A tryptophan on a helix, with a proline and an arginine nearby, is the landmark of this site on an Actinomycetes prolyl-tRNA synthetase, the enzyme that loads proline onto its tRNA. The binder is a 64-residue minibinder.

Target sequence: MPNAAIAAVTAAGIAHEVVRHGPVSSVAEAAATQGVELRDLVKTLVVRRGPDDFLFVLVPGDRSISWPKLRAVLGVNRLSMPDAATAKAATGYERGTITPFGAATAWSVIADERTRGRTVGLGAGERGVALRVGADAAVAALGGEYADVTDPA

Starting binder: MRRRIPREELSAFVEELDFLGIEFEPRREGGRVVIYYPKSPEDRSNLLVVESDYDEDDDDLFRR

In silico complex, binder last:
Amino acid sequence: MPNAAIAAVTAAGIAHEVVRHGPVSSVAEAAATQGVELRDLVKTLVVRRGPDDFLFVLVPGDRSISWPKLRAVLGVNRLSMPDAATAKAATGYERGTITPFGAATAWSVIADERTRGRTVGLGAGERGVALRVGADAAVAALGGEYADVTDPA
Amino acid sequence: MRRRIPREELSAFVEELDFLGIEFEPRREGGRVVIYYPKSPEDRSNLLVVESDYDEDDDDLFRR
């Protein structure tokens, strides 16, 4: 059965590796299981800008979103993190599996500047499955941009 | 039982719950931010609670 995220990455012509792993109990364990440094385990956050206006923010595993920096980059006064049902409706993916690749809607992507030039692990829309991919290639294929949007965790 | 964490750790904590697929409910309670979440997705009858020292910002973690 084809995976929508893997299909999208493949169709984009991006060099990638599919990494399958067992259950994990932390971001740090996920990085260890995937054989990447914590900073290269990239969390995909769904951020709500308005009633039907979302974006993906790619955050290194050793950092967390800076809401002030993100608001400044987006030029808005207010953002929110949607609940699981809203995130699923916006992306087609269950919480814990979210990825910009193959999402139901091609929402805008902002990658934290610290992912630039690195090989990262991303979600793949399926529990226990990750994509190892070059961040620059992924961001380019997604029509995304880099910005300083995180603080150390 | 409620566990208190430093305010600077709140975002990373919430992001880890999100990453792990754990549904959580943020609330404001008496000028604090409080996160309710189940220990596992399968057993939502037992909620754990983490709170932060500050009511930081009004809206970035709240439902809207």

All structures and binding effects here are model predictions, not experimental findings. Substitutions are always in the binder, and the residues they touch are the target's. The starting binder is the initial lead.

## Trial 1: the first helix

E15I+D18W+L20N replaces three interface residues. E15 forms a salt bridge with K43, D18 forms one with R95, and L20 rests against V24, S25 and S26. Predicted engagement of the target wanes. I15 and W18 find hydrophobic partners, including L45, but both salt bridges disappear and N20 only grazes the target. The new packing probably cannot repay those losses.

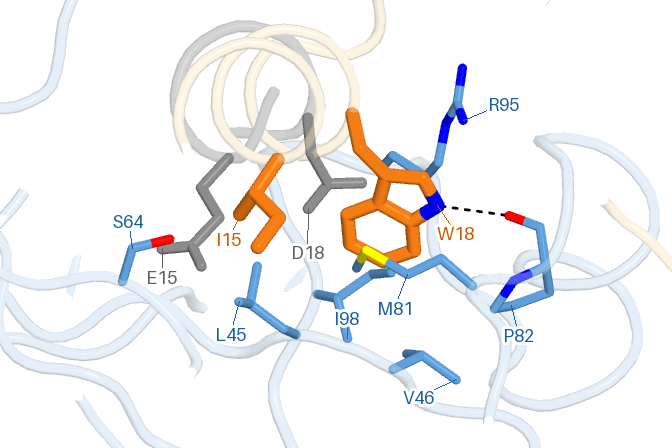
D18W and E15I near target L45, M81 and R95, with old side chains gray, new ones orange and target residues blue. Dashes in these pictures mark polar contacts in a single prediction; the text follows the consensus of the predictions, so the two can differ.

## Trial 2: helix and adjoining loop

E15L+F19T+G21Y changes the K43 partner, the phenylalanine lying on V27, A30 and L41, and a glycine that skims R95, G96 and R127. If these are applied, predicted binding goes down sharply. No reliable pose emerges, so contacts cannot explain the result. Losing the charge at 15 and crowding the loop at 21 are plausible causes.

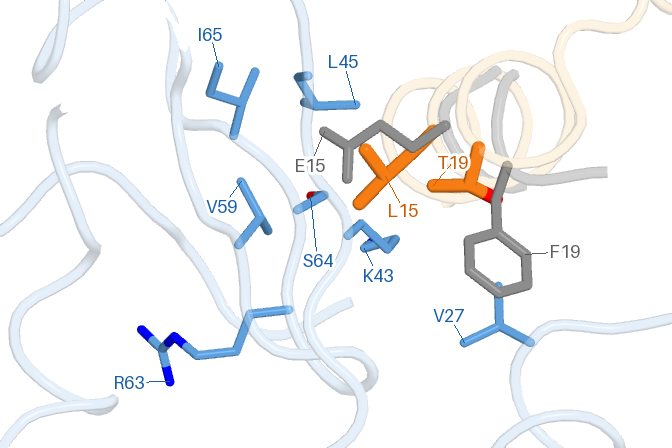
E15L and F19T laid onto the earlier pose, near target V27, K43 and L45.

## Trial 3: three nonpolar positions

In A12V+F19M+F62L, A12 touches A153, F19 covers its hydrophobic patch, and F62 has no lasting contact. The variant's modelled grip neither tightens nor loosens. V12 still meets A153, and M19 keeps V27 and A30 while losing L41, suggesting that this patch does not require a ring.

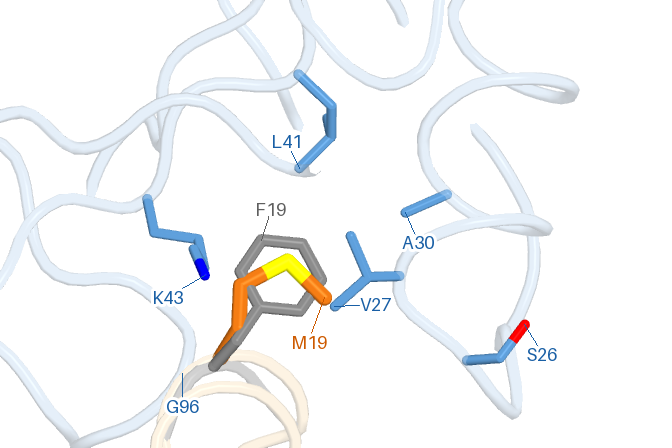
F19M near target V27, A30 and L41.

## Trial 4: the C-terminus

R64L replaces an arginine whose backbone hydrogen-bonds to R48. As I read the prediction, it is a non-event for binding. L64 only brushes R48, while binder D60 gains contacts with L79. The terminal arginine seems dispensable, and the lead is unchanged.

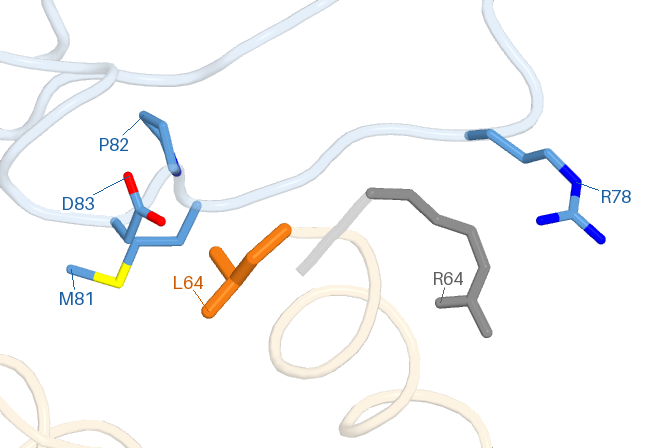
R64L near target R78, M81 and D83.

## Trial 5: beside the serine loop

In E16F+L20N+D59E, E16 packs against S26 and V27 and hydrogen-bonds to the V27 backbone, L20 lines V24 to S26, and D59 has no regular partner. The model says the set weakens the interface. F16 keeps only S26, N20 bonds to the S25 backbone, and binder F19 slips off A30 and L41. A ring cannot supply glutamate's hydrogen bond, which may combine with the lost leucine packing to unseat the helix.

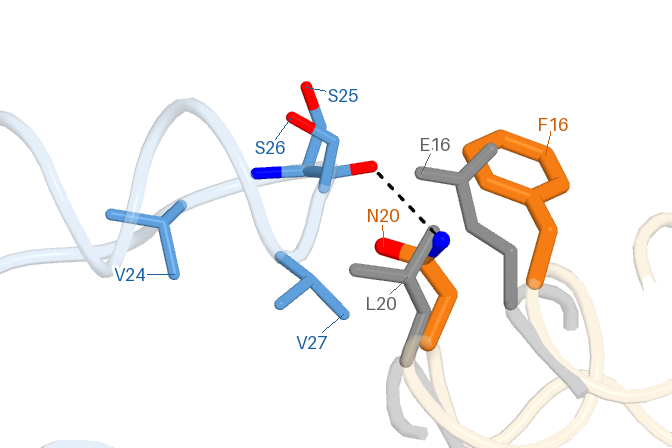
L20N and E16F against target V24, S25, S26 and V27.

## Trial 6: both helices and the tail

In S11N+D57V+R64N, S11 sits loosely by S64, I65 and W67, D57 pairs with R71, and R64 bonds to R48. Should the binder carry all three, its predicted affinity rises, and this variant becomes the current lead. N11 hydrogen-bonds to the I65 backbone, V57 trades the salt bridge for packing against P68, and N64 has no stable partner. The longer reach of asparagine at 11 may help, though no substitution is isolated.

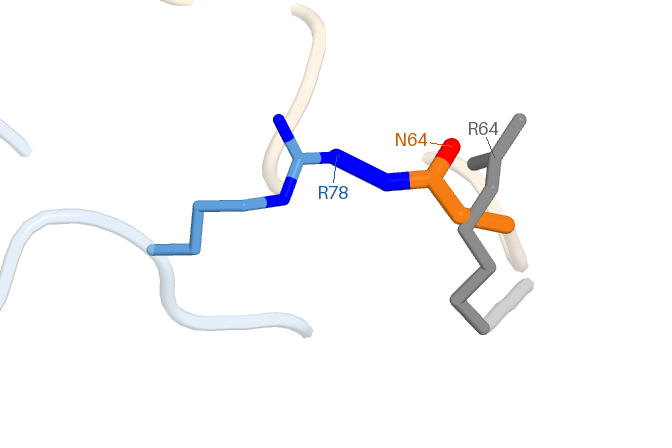
R64N near target R78.

## Trial 7: an aromatic and two acids

F19T+D59E+D60Q changes the ring on V27, A30 and L41, the unengaged D59, and D60, which touches W67, L79 and M81 and pairs with R71. Computed engagement persists essentially unchanged. T19 contacts V27 and K43, while Q60 keeps W67 and a backbone bond to M81. Neither the ring nor that salt bridge appears essential, so F19T alone is unlikely to explain trial 2.

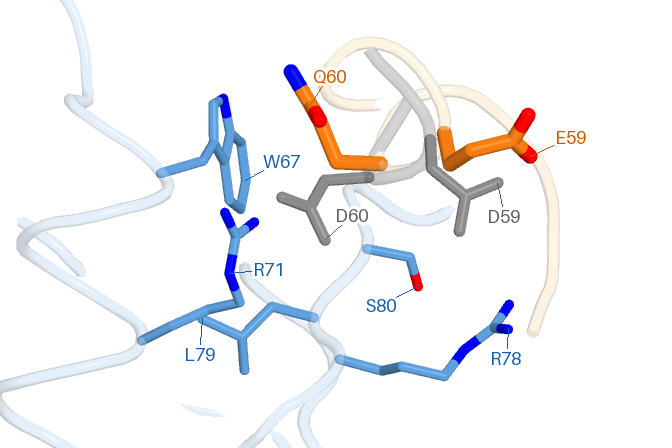
D60Q and D59E near target W67, R71 and L79.

## Trial 8: moving the rings

In E16F+F19Q+L61F, E16 holds S26 and V27, F19 covers its patch, and L61 grazes W67 and M81. With these applied, modelled binding goes down. The binder adopts a different pose, with F16 against L41, K43 and G61, and Q19 bonded to the V42 backbone. As in trial 5, E16F comes with the loss of a V27 hydrogen bond that may position the helix.

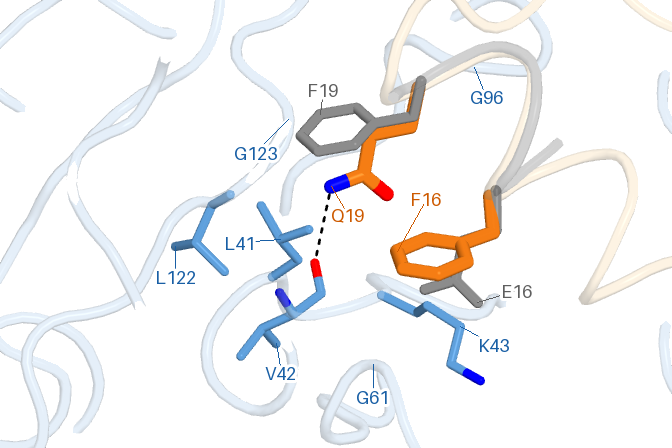
F19Q and E16F near target L41, V42 and K43, with the old binder laid onto the new pose.

## Trial 9: positions 19, 23 and 57

F19K+E23Q+V57A alters the ring on the hydrophobic patch, a glutamate loosely facing A84 and R95, and the valine on P68. The predicted grip loosens greatly, and no dependable pose remains to inspect. Since methionine and threonine are tolerated at 19, I suspect the positive charge, placed on a nonpolar patch near target K43.

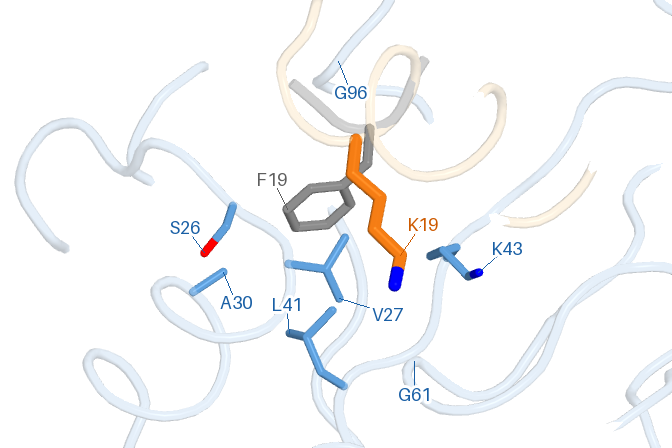
F19K laid onto the earlier pose, near target V27, L41 and K43.

## Trial 10: one new residue, two reversions

In V14I+V57D+N64R, V14 rests on M81, V57 rests on P68, and N64 is unengaged. I read the prediction as neutral for binding, so the current lead stays. I14 keeps M81, D57 regains R71, and R64 skims R48 and S80. Undoing two of trial 6's substitutions at no evident cost points toward S11N as the useful one, though V14I clouds the comparison.

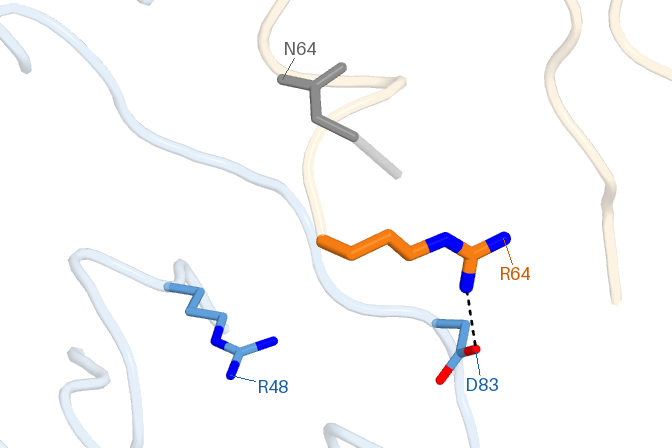
N64R near target R48 and D83, with the old binder laid onto the new pose.

## Trial 11: positions 15, 20 and 23

In E15I+L20A+E23D, E15 pairs with K43 and bonds to the I65 backbone, L20 lines V24 to S26, and E23 lightly touches A84 and R95. According to the model, the interface weakens. D23 gains a salt bridge with R95, but I15 loses both polar links and A20 scarcely reaches S25. Those losses echo trial 1 and probably outweigh the gain.

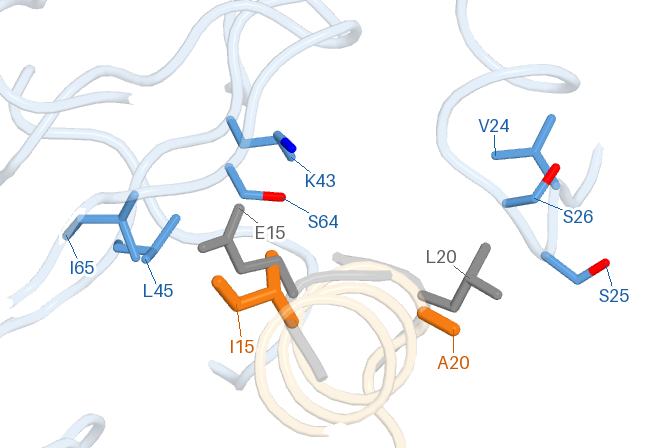
E15I and L20A near target V24 to S26, K43 and I65.

## Trial 12: the loop and position 60

G21N+E23K+D60E changes two loop residues that skim R95, along with the aspartate bound to W67, R71, L79 and M81. With this set, predicted affinity falls steeply. N21 presses against R95, K23 has no stable contact, and binder F24 loses R95. E60 keeps R71 but drops the bonds to the L79 and M81 backbones. Crowding and charge repulsion at R95 are my main suspects.

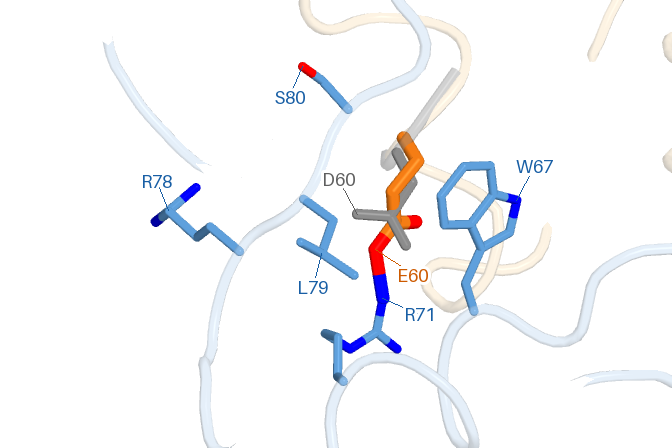
D60E near target W67, R71 and L79.

## Trial 13: position 60 alone

D60S shortens the residue that touches W67, pairs with R71 and bonds to L79 and M81. Modelled engagement intensifies, making this the current lead. S60 gives up R71 and L79, keeps the M81 backbone bond and hydrogen-bonds to W67. A small hydroxyl beside the indole ring may compensate for the salt bridge.

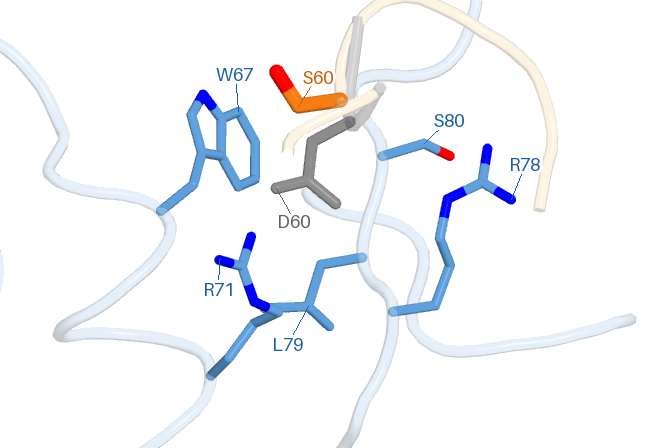
D60S near target W67, R71 and L79.

## Trial 14: position 22 alone

I22P replaces a loop residue that only brushes R95. If it is applied, computed binding goes down. P22 touches R95 just as lightly, so its own contacts explain little. Binder S60 switches its hydrogen bond from W67 to R71, hinting that a stiffer loop shifts the wider fit.

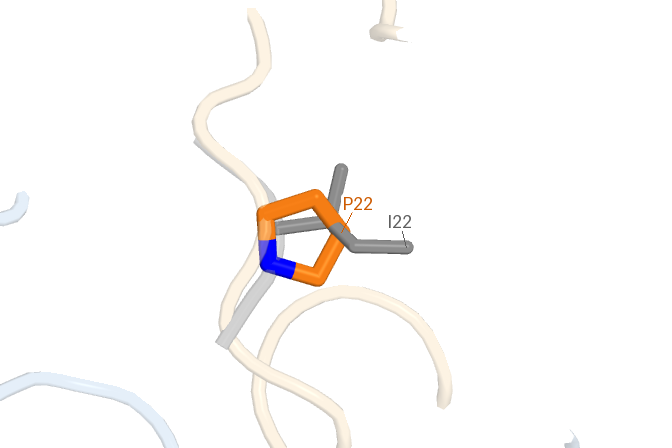
I22P, with no target residue close enough to be drawn.

## Trial 15: positions 9, 60 and 62

In E9R+S60D+F62L, E9 has no regular partner, S60 bonds to W67, and the F62 backbone bonds to R78. The predicted grip tightens, and the variant becomes the current lead. D60 recovers R71 and L79, and binder N11 adds a hydrogen bond to W67. Because the reversal undoes a favorable substitution, E9R or F62L probably contributes. Neither new residue holds the target, so the contacts leave the reason open.

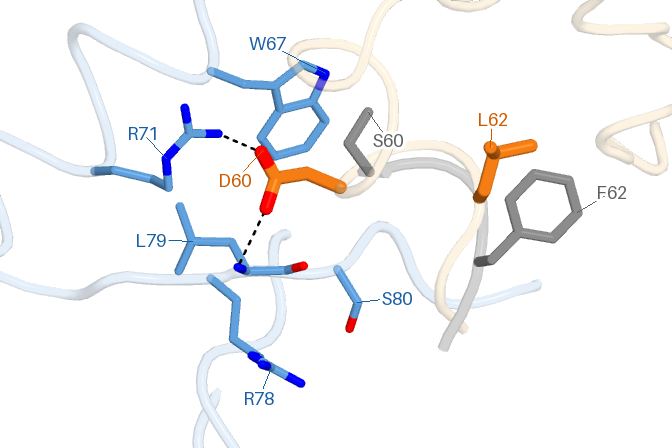
S60D and F62L near target W67, R71 and R78.

## Trial 16: the loop and the tail

In G21E+I22E+R63Q, G21 and I22 skim R95, while binder R63 packs against R78 and S80 and bonds to L79 and M81. I read the prediction as a large loss for binding. E21 gains a salt bridge with R127, but binder D18 loses its backbone bond to G96, binder E23 loses its R95 salt bridge, and Q63 barely reaches the target. A side chain at 21 may again disturb the loop, with the detached tail adding to the cost.

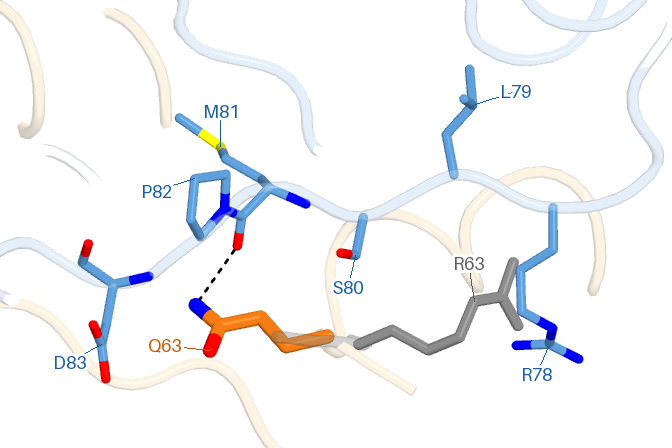
R63Q near target R78, L79, S80 and M81.

## What the target wants

The best design comes from trial 15. It carries E9R+S11N+D57V+F62L+R64N and is predicted to bind far better than the start, with a confidently modelled interface.

Final binder: MRRRIPRERLNAFVEELDFLGIEFEPRREGGRVVIYYPKSPEDRSNLLVVESDYDEVDDDLLRN

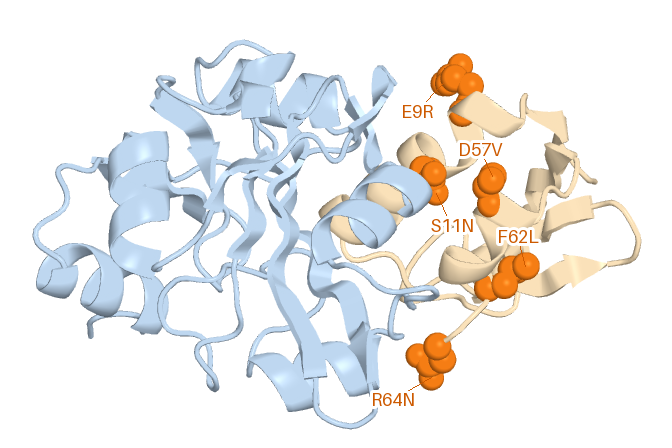
The final complex, target pale blue and binder pale orange, with side chains that differ from the start as orange spheres.

The predictions favor a first helix held by polar anchors: binder N11 at target I65 and W67, E15 at K43 and I65, E16 at the V27 backbone, and D18 at R95. Beside these, they favor leucine at 20 against target V24 to S26 and an uncharged residue at 19, where phenylalanine, methionine and threonine all serve. At the other end, binder position 60 suits aspartate or serine beside target W67, binder R63 holds target R78 to M81, and positions 57 and 64 are permissive.

The predictions disfavor hydrophobic replacements for the binder's acids at 15, 16 and 18, smaller residues at 20, proline at 22, and lysine at 19 or 23. They also favor keeping glycine at 21, since every variant that replaces it fares far worse. Of these warnings, only the one against proline rests on a substitution tested alone.